# A nanobody against the iron donor protein CyaY

The surface this nanobody covers is made mostly of β-strands, bordered by short loops and a little helix. Small polar side chains lie among hydrophobic ones, including an exposed tryptophan, with acidic and basic residues nearby. The target is the iron donor protein CyaY from an unclassified Blastocatellia bacterium. Every structure and binding verdict here comes from computation, not from experiment.

Target sequence: MTVEVYMSHTMSEAEFVEKAEETIAELEKAYSRLAEELDLDIEVEGGVLTVTFEEGEPGKYIVSPNSSARQVWLSARVSSFKFDWSQEKGTFVIASTGEAIRDVMTRLTREQLGDPGISL

Starting nanobody sequence: QVQLQESGGGLVQAGSSLRLACAATGSGFSIVYMGWYRQAPGKQRGMVAIILRDGAAKYADSVKGRFTISRDNAKNTVYLQMNSLKPEDTATYYCHAFVLIRIGRYLEAGEYWGQGTQVTVSS

Predicted structure:
Amino acid sequence: MTVEVYMSHTMSEAEFVEKAEETIAELEKAYSRLAEELDLDIEVEGGVLTVTFEEGEPGKYIVSPNSSARQVWLSARVSSFKFDWSQEKGTFVIASTGEAIRDVMTRLTREQLGDPGISL
Amino acid sequence: QVQLQESGGGLVQAGSSLRLACAATGSGFSIVYMGWYRQAPGKQRGMVAIILRDGAAKYADSVKGRFTISRDNAKNTVYLQMNSLKPEDTATYYCHAFVLIRIGRYLEAGEYWGQGTQVTVSS
């Protein structure tokens, strides 16, 4: 019992904000590299990342924190995803599958652009 | 705070049409998407239709071709036109909104639900 509770330590709000900001900064940097070659618009405002796809099928990806849930939320067109911090993986993951936010966004971006060579 | 107000439910005969409306009111928020969910007695709440501000929409398979979601971004309002209604469409219909809320200089994601409006389709 005590070991299980210890291993599931609840993240503080300050720690969550730090990890969410770092994650969003990393994603912004990754998409900025893609924008050098591709028609993307990237904005971070109020701690929220917005990636706008201008060519092909129009769309936006919005990555935003939710401090009360200690989660980072992704809205990708009409789909939404919620990610928990994984201490083991050092990133935000989908709790049920363990899939990291960067991998989810890579897959979605490949689908959006029809380009399996995309790497974030 | 964000409040969602549904309207347009009622009791109708099979084959009839209804139009639901949902307005989001409040301050300090922006809509990412809005939509409709429904729940029949003894069932889980399920997605019916979702629409983004740019008009991109998603529908449950059971309503495709019969229901149309639309939006009025100036009023933060969405509509669900329900045509060719069937008894299995009987449910409480809930408006849902995924929003960004400004908290100081930060934005955070939020979800809001309406109180629900009853749609009953008799055979």

Residues are numbered sequentially along each chain, without an antibody numbering scheme. Mutations are always in the binder, and each variant is compared with the parent, the best design up to that point.

At the start, the binder's CDR3 loop makes most of the contacts. Its backbone hydrogen-bonds to the target's Gly46, Pro65 and Asn66, while its side chains reach Glu45, Val48, Ser67, Trp73 and Lys82. CDR1 rests on the target's Ile62 and Ser80, and CDR2 on Arg77 and Val78.

## The tryptophan patch and the Arg77–Val78 loop

Variant 1. What does F98S + E111Y, a pair of CDR3 mutations, do to the starting design?

Result: Predicted affinity falls sharply. In the parent, the binder's Phe98 and Glu111 both lie against the target's Trp73, and Glu111 forms a salt bridge with Lys82. Serine offers less surface for packing, and tyrosine lacks the negative charge. The variant has no reliable pose, so these are only possible causes, and neither mutation can be singled out.

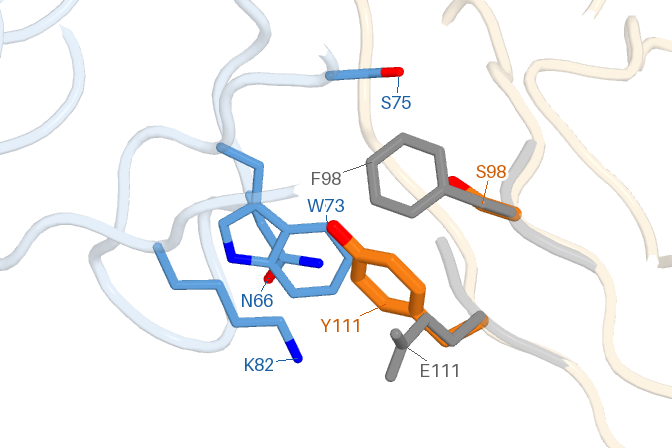
F98S + E111Y laid onto the parent's pose near the target's Asn66, Trp73, Ser75 and Lys82, with old side chains in gray, new ones in orange and target residues in blue. The close-ups each come from a single predicted structure, whose polar contacts are dashed; the description keeps to bonds found in a majority of the models.

Variant 2. How does V32I + L52Y, which enlarges side chains in CDR1 and CDR2, compare?

Result: It is expected to be a weaker binder. The binder's Ile32 meets the target's Ile62 just as valine does. Tyr52 exchanges leucine's packing on Arg77 and Val78 for a hydrogen bond to the Arg77 backbone, and elsewhere the binder's Arg102 loses its salt bridge to Glu45. The new bond may not repay those losses, though Ile32 could also contribute. The starting design remains the parent.

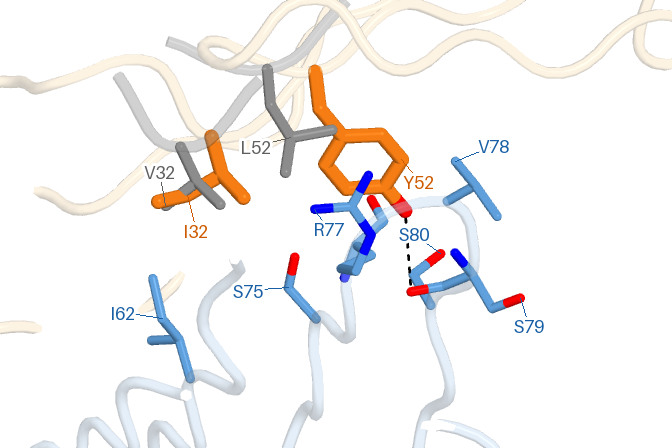
V32I + L52Y beside the target's Ile62, Arg77, Val78 and Ser80.

Variant 3. What follows from L52I + A109G, which reshapes a CDR2 side chain and removes a methyl group from CDR3?

Result: The pair is predicted to improve binding and is carried forward. The binder's Ile52 only grazes the target's Arg77 and Val78. Gly109 gives up alanine's contact with Trp73, keeps the backbone hydrogen bonds to Pro65 and Asn66, and adds one to Ser64. That bond might help, but it does not persist in later models, and the gain cannot be assigned to either mutation.

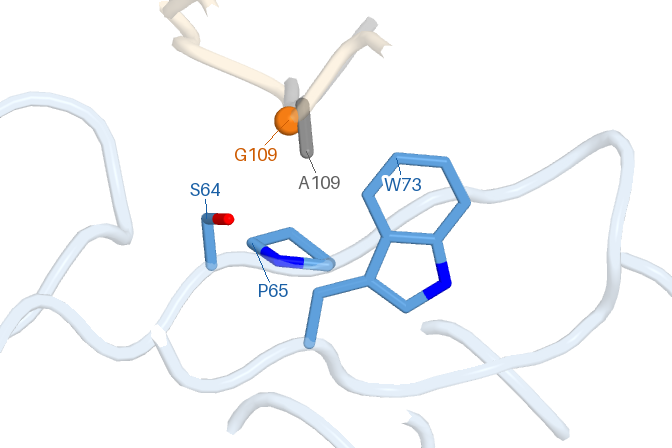
A109G next to the target's Ser64, Pro65 and Trp73.

Variant 4. How does the new parent respond to an aromatic ring introduced by G109Y?

Result: The variant is far inferior by the score, and no dependable pose emerges. The binder's Gly109 holds its backbone against the target's Ser64, Pro65 and Asn66. Such close approach probably leaves too little room for tyrosine without breaking the hydrogen bonds.

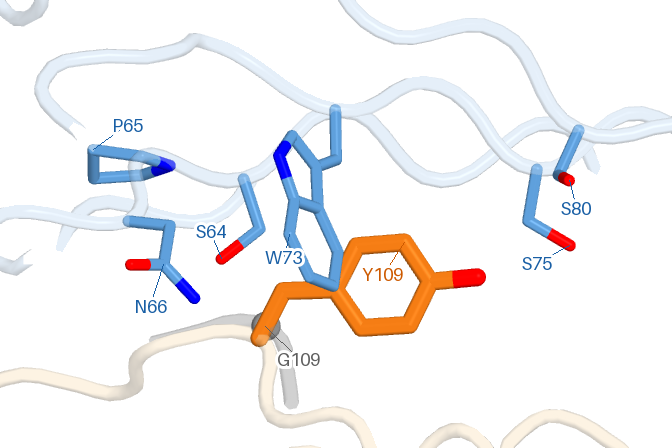
G109Y among the target's Ser64, Pro65, Asn66, Trp73 and Ser75.

## CDR3 across the strands

Variant 5. What happens when F98E replaces an aromatic side chain with an acidic one?

Result: Predicted affinity rises, and this variant becomes the parent. The binder's Phe98 packs against the target's Trp73, Ser75 and Ser80. Glu98 keeps the Trp73 contact and hydrogen-bonds to Ser80. Glutamate plausibly suits this mixed surface because its methylene groups can lie on the ring while its carboxylate finds a hydroxyl, with the positive Lys82 nearby. Elsewhere, the binder's Leu107 gains packing on Gly46, and Glu108 loses packing on Pro65.

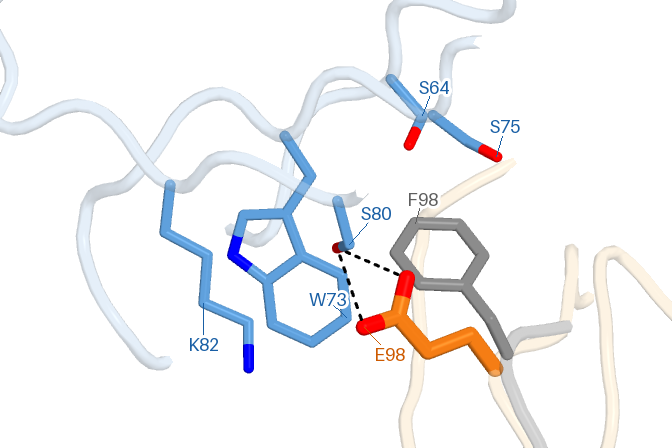
F98E near the target's Trp73, Ser75, Ser80 and Lys82.

Variant 6. What is the effect of L100F, a change from a branched to an aromatic side chain?

Result: It is predicted to impair binding severely. The binder's Leu100 sits against the target's Val48 and Ile62, whereas the phenylalanine variant cannot be placed with confidence. Both side chains are hydrophobic, so shape is the likely problem: a broad, rigid ring may not fit where leucine does.

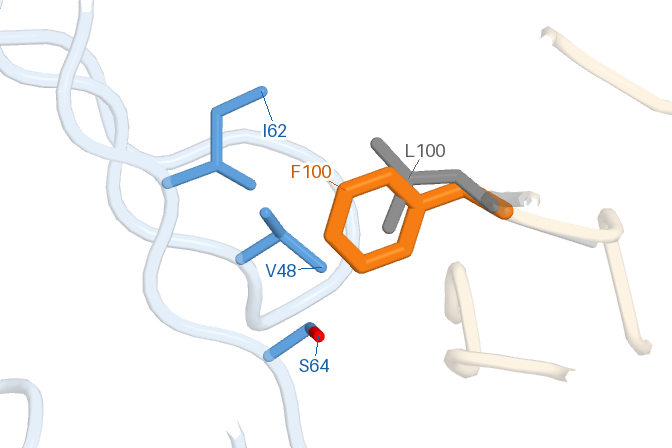
L100F laid onto the parent's pose by the target's Val48, Ile62 and Ser64.

Variant 7. Where does E98F + E111D, restoring phenylalanine and shortening an acidic side chain, leave the design?

Result: It underperforms in silico by a wide margin. The binder's Phe98 contacts the target's Trp73 and Ser75 but cannot make glutamate's hydrogen bond to Ser80. Asp111 retains both the Trp73 packing and the Lys82 salt bridge. Undoing F98E probably explains part of the drop, and the shorter acid may add strain that these contacts do not reveal.

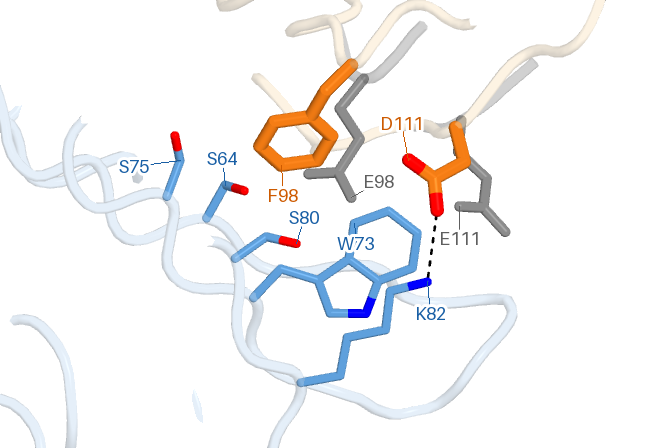
E98F + E111D with the target's Trp73, Ser75, Ser80 and Lys82.

Variant 8. What comes of R102G + E108N, which removes opposite charges from CDR3?

Result: A much weaker binder is expected, with no trustworthy pose. In the parent, the binder's Arg102 pairs with the target's Glu45, and Glu108 hydrogen-bonds to both the side chain and backbone of Ser67. Glycine cannot form the salt bridge and may loosen the loop, while asparagine is shorter than glutamate and uncharged. Either change could be responsible.

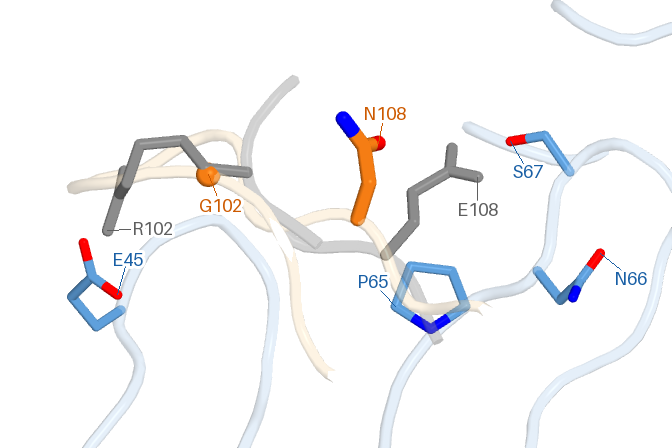
R102G + E108N laid onto the parent's pose near the target's Glu45, Pro65, Asn66 and Ser67.

Variant 9. How does G109L, placing a branched aliphatic side chain in CDR3, fare?

Result: Predicted affinity falls steeply, and the binder shifts on the target. Its Leu109 packs against the target's Ile62 and Ser75 and makes a backbone hydrogen bond to Ser64, but the bonds to Pro65 and Asn66 disappear.

The binder's Tyr33 leaves Ser80, Ile52 leaves Arg77 and Val78, and Lys58 moves close to the like-charged Arg77. New hydrogen bonds from Tyr33 to the Arg77 backbone and from Glu98 to Ser75 apparently do not compensate. As with tyrosine, bulk at position 109 seems incompatible with the parent's fit.

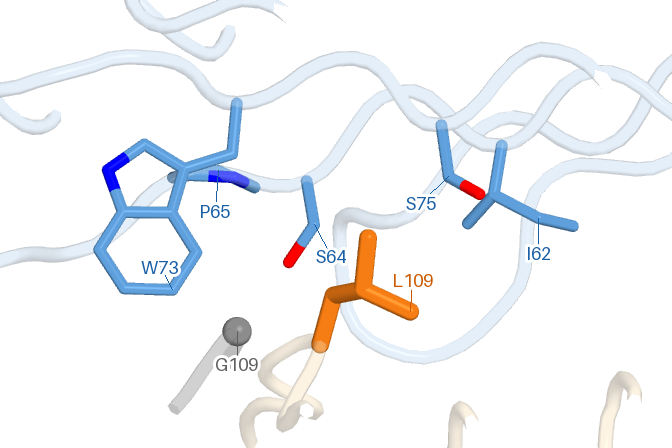
G109L among the target's Ile62, Ser64, Pro65, Trp73 and Ser75.

## Around Glu45 and Gly46, and back toward Lys82

Variant 10. What does I50T + L107K do by making two hydrophobic positions polar?

Result: This variant is inferior by the score. The binder's Thr50 has only a faint contact with the target's Val78, where isoleucine packs. Lys107 forms a salt bridge with Glu45 and keeps the Val48 contact and the backbone bond to Gly46, but loses leucine's packing on Glu45 and Gly46. The binder's Tyr106 and Glu108 gain packing on Gly46 and Pro65, respectively. An exposed salt bridge competes with water and may be worth less than the hydrophobic contact lost across both positions.

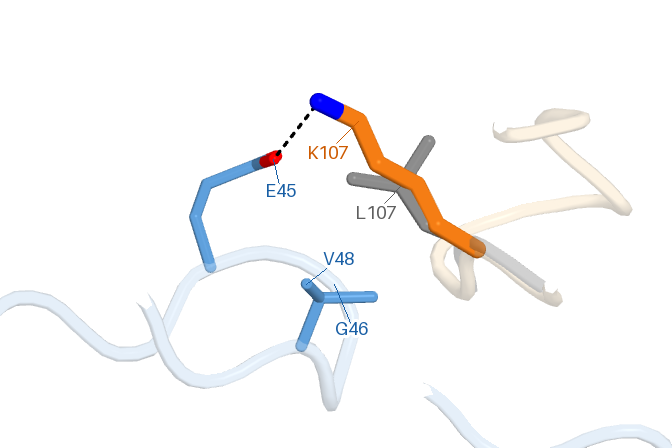
L107K beside the target's Glu45, Gly46 and Val48.

Variant 11. What is the consequence of R105L, which trades a positive charge for a hydrophobic side chain?

Result: Predicted affinity is essentially unchanged, and the parent is retained. Whether arginine or leucine, the binder's residue 105 only brushes the target's Gly46. Its side chain probably lies too far outside the interface to matter much.

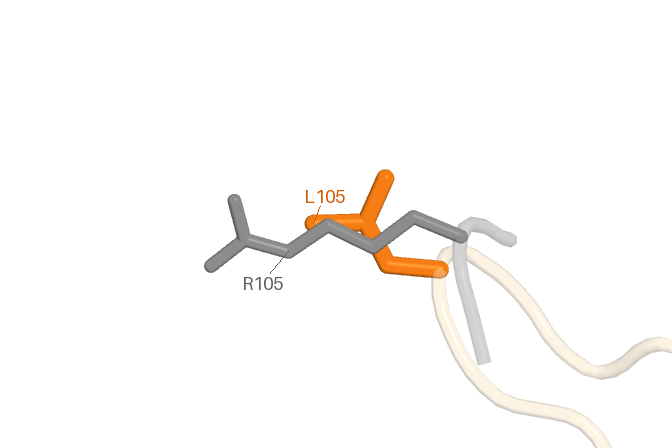
R105L, with no target residue close enough to be drawn.

Variant 12. How does the design respond to V32S + E111M, spanning CDR1 and CDR3?

Result: The pair is predicted to impair binding greatly, and the pose becomes uncertain. The binder's Val32 normally packs on the target's Ile62, a hydrophobic partner less suited to serine. Met111 might still cover Trp73 but cannot replace glutamate's salt bridge to Lys82. The costs of the two mutations cannot be separated here.

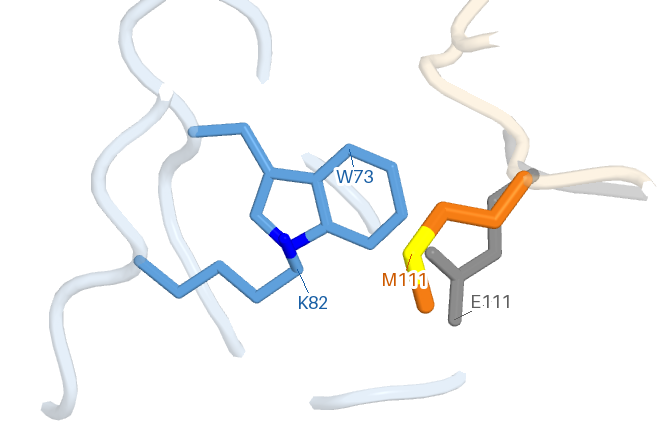
E111M near the target's Trp73 and Lys82.

Variant 13. What happens with Y106F + L107Y, which puts adjacent aromatic rings in CDR3?

Result: The variant performs about as well as the parent in silico and is not adopted. The binder's Phe106 packs on the target's Gly46, where tyrosine only skims Glu21 and Gly46. Tyr107 keeps its packing and backbone bond with Gly46 but loses leucine's contacts with Glu45 and Val48. The binder's Arg102 also loses its salt bridge to Glu45. Gains and losses may cancel, and that bridge does not appear indispensable.

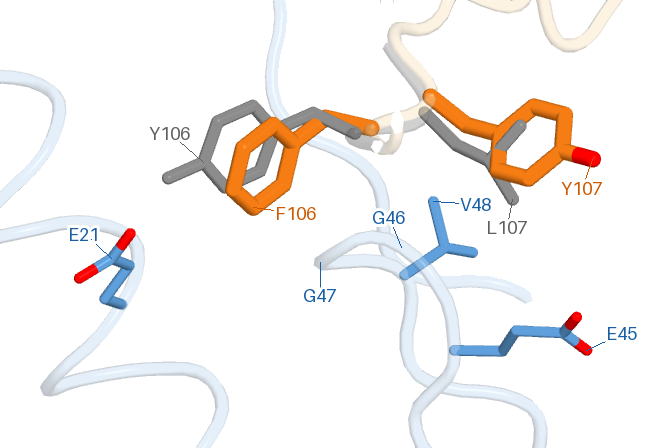
Y106F + L107Y around the target's Glu21, Glu45, Gly46 and Val48.

## The central strands and their borders

Variant 14. What does G109A, returning to the starting residue, do in the current parent?

Result: It outperforms the parent in silico and takes its place. The binder's Ala109 preserves the backbone bonds to the target's Pro65 and Asn66 and adds packing on Trp73, although Ile50 loses contact with Val78. A methyl group seems to fill a space too tight for leucine or tyrosine, and it may also steady the loop. This hints that L52I drove the gain in variant 3, but F98E has since changed the surroundings.

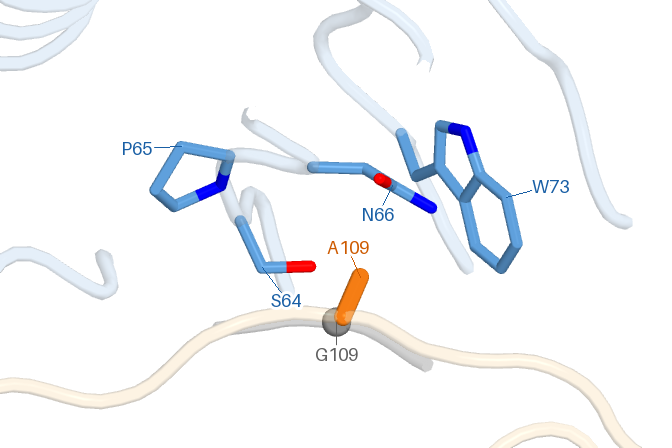
G109A next to the target's Ser64, Pro65, Asn66 and Trp73.

Variant 15. How does L100M, an unbranched hydrophobic replacement, compare?

Result: Predicted affinity falls. The binder's Met100 keeps leucine's contact with the target's Val48 and also reaches Ser64, so the contacts alone do not explain the decline. Methionine's flexibility may make it costlier to hold in place. Together with L100F, this suggests a preference for leucine's compact shape.

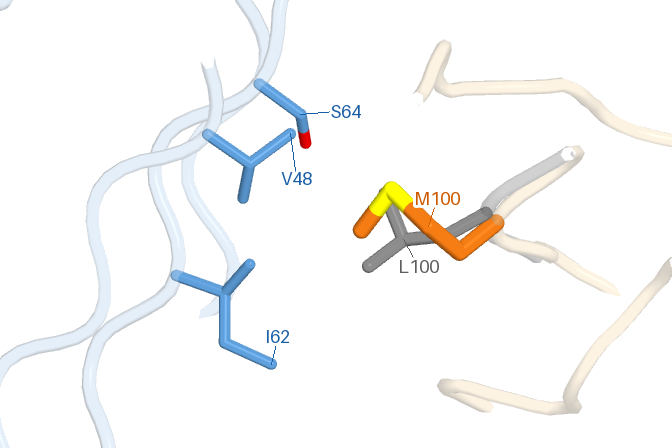
L100M by the target's Val48, Ile62 and Ser64.

Variant 16. What follows from G28N + Y33M, both in CDR1?

Result: A stronger binder is expected, and both mutations are carried forward. The binder's Met33 retains tyrosine's packing on the target's Ser80 and adds Val78, a natural partner for a flexible hydrophobic chain. Residue 28 has no lasting target contact before or after. The gain comes even though the binder's Glu98 loses a salt bridge that it makes to Lys82 in this parent. Met33 offers the more visible explanation, but Asn28 could help through loop shape.

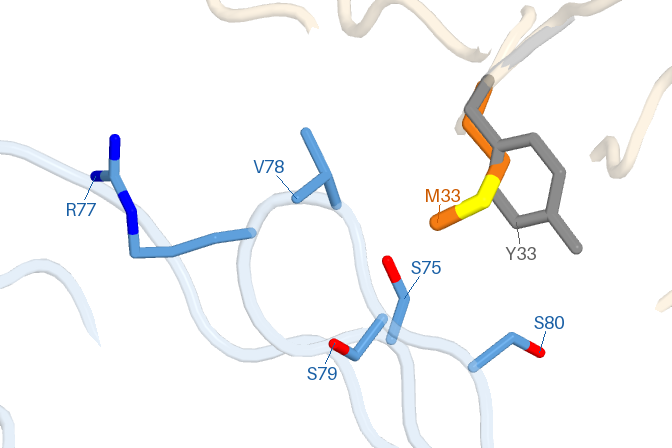
Y33M beside the target's Arg77, Val78, Ser79 and Ser80.

Variant 17. What is the effect of E111L, exchanging an acid for a hydrophobic side chain?

Result: It is predicted to impair binding, so the parent stands. The binder's Leu111 still packs on the target's Trp73 but cannot form the salt bridge to Lys82, and Met33 loses contact with Ser80. This isolated mutation suggests that the charge matters, in keeping with the pairs containing E111Y and E111M. The pair containing E111D cautions that charge alone may not suffice.

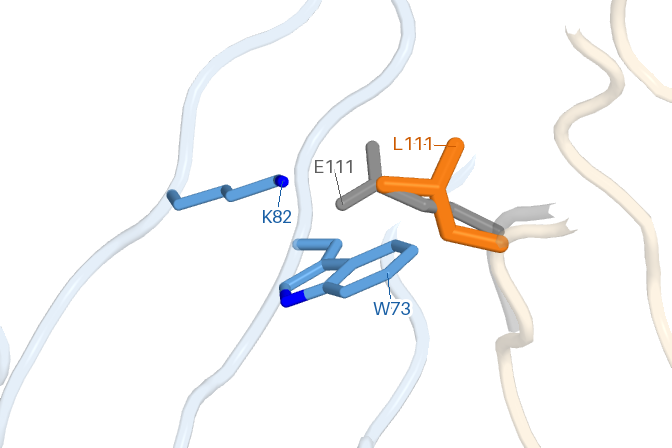
E111L near the target's Trp73 and Lys82.

## The whole interface

The best design is variant 16, which differs from the start by G28N + Y33M + L52I + F98E. It is expected to be a much stronger binder than the starting nanobody, and its interface is modelled with confidence.

Final nanobody sequence: QVQLQESGGGLVQAGSSLRLACAATGSNFSIVMMGWYRQAPGKQRGMVAIIIRDGAAKYADSVKGRFTISRDNAKNTVYLQMNSLKPEDTATYYCHAEVLIRIGRYLEAGEYWGQGTQVTVSS

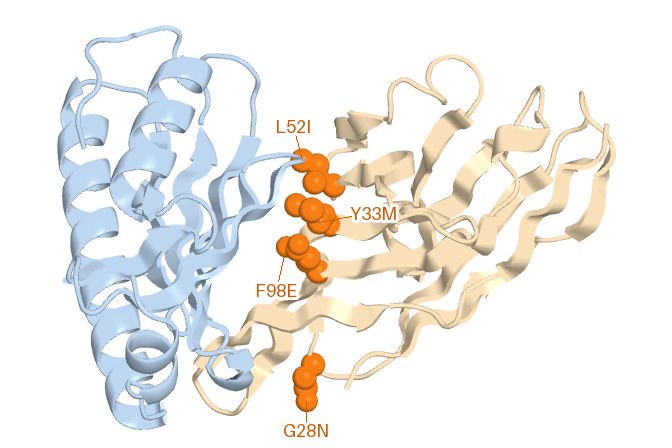
The final complex, with the target in pale blue, the binder in pale orange and side chains that differ from the start as orange spheres.

The predictions favor a CDR3 that lies close to the target, with backbone hydrogen bonds from the binder's residue 107 to Gly46 and from residue 109 to Pro65 and Asn66. Alanine is preferred at 109, where it touches the target's Trp73. Glutamates at binder positions 98 and 111 also cover that ring while reaching Ser80 and Lys82, respectively. Leucine at 100 suits the target's Val48.

The favored design also keeps Arg102 opposite the target's Glu45, Glu108 on Ser67, Val32 on Ile62 and Leu107 on Val48. Its Met33, Ile52 and Lys58 gather around the target's Val78. Support for these choices is less direct, since they were changed only in pairs or, for Lys58, not at all. Binder position 105 appears tolerant.

The predictions argue against bulky side chains at 109, phenylalanine or methionine at 100, and loss of the acid at 111. On this surface, an added contact or salt bridge seems to help only when the existing close fit survives.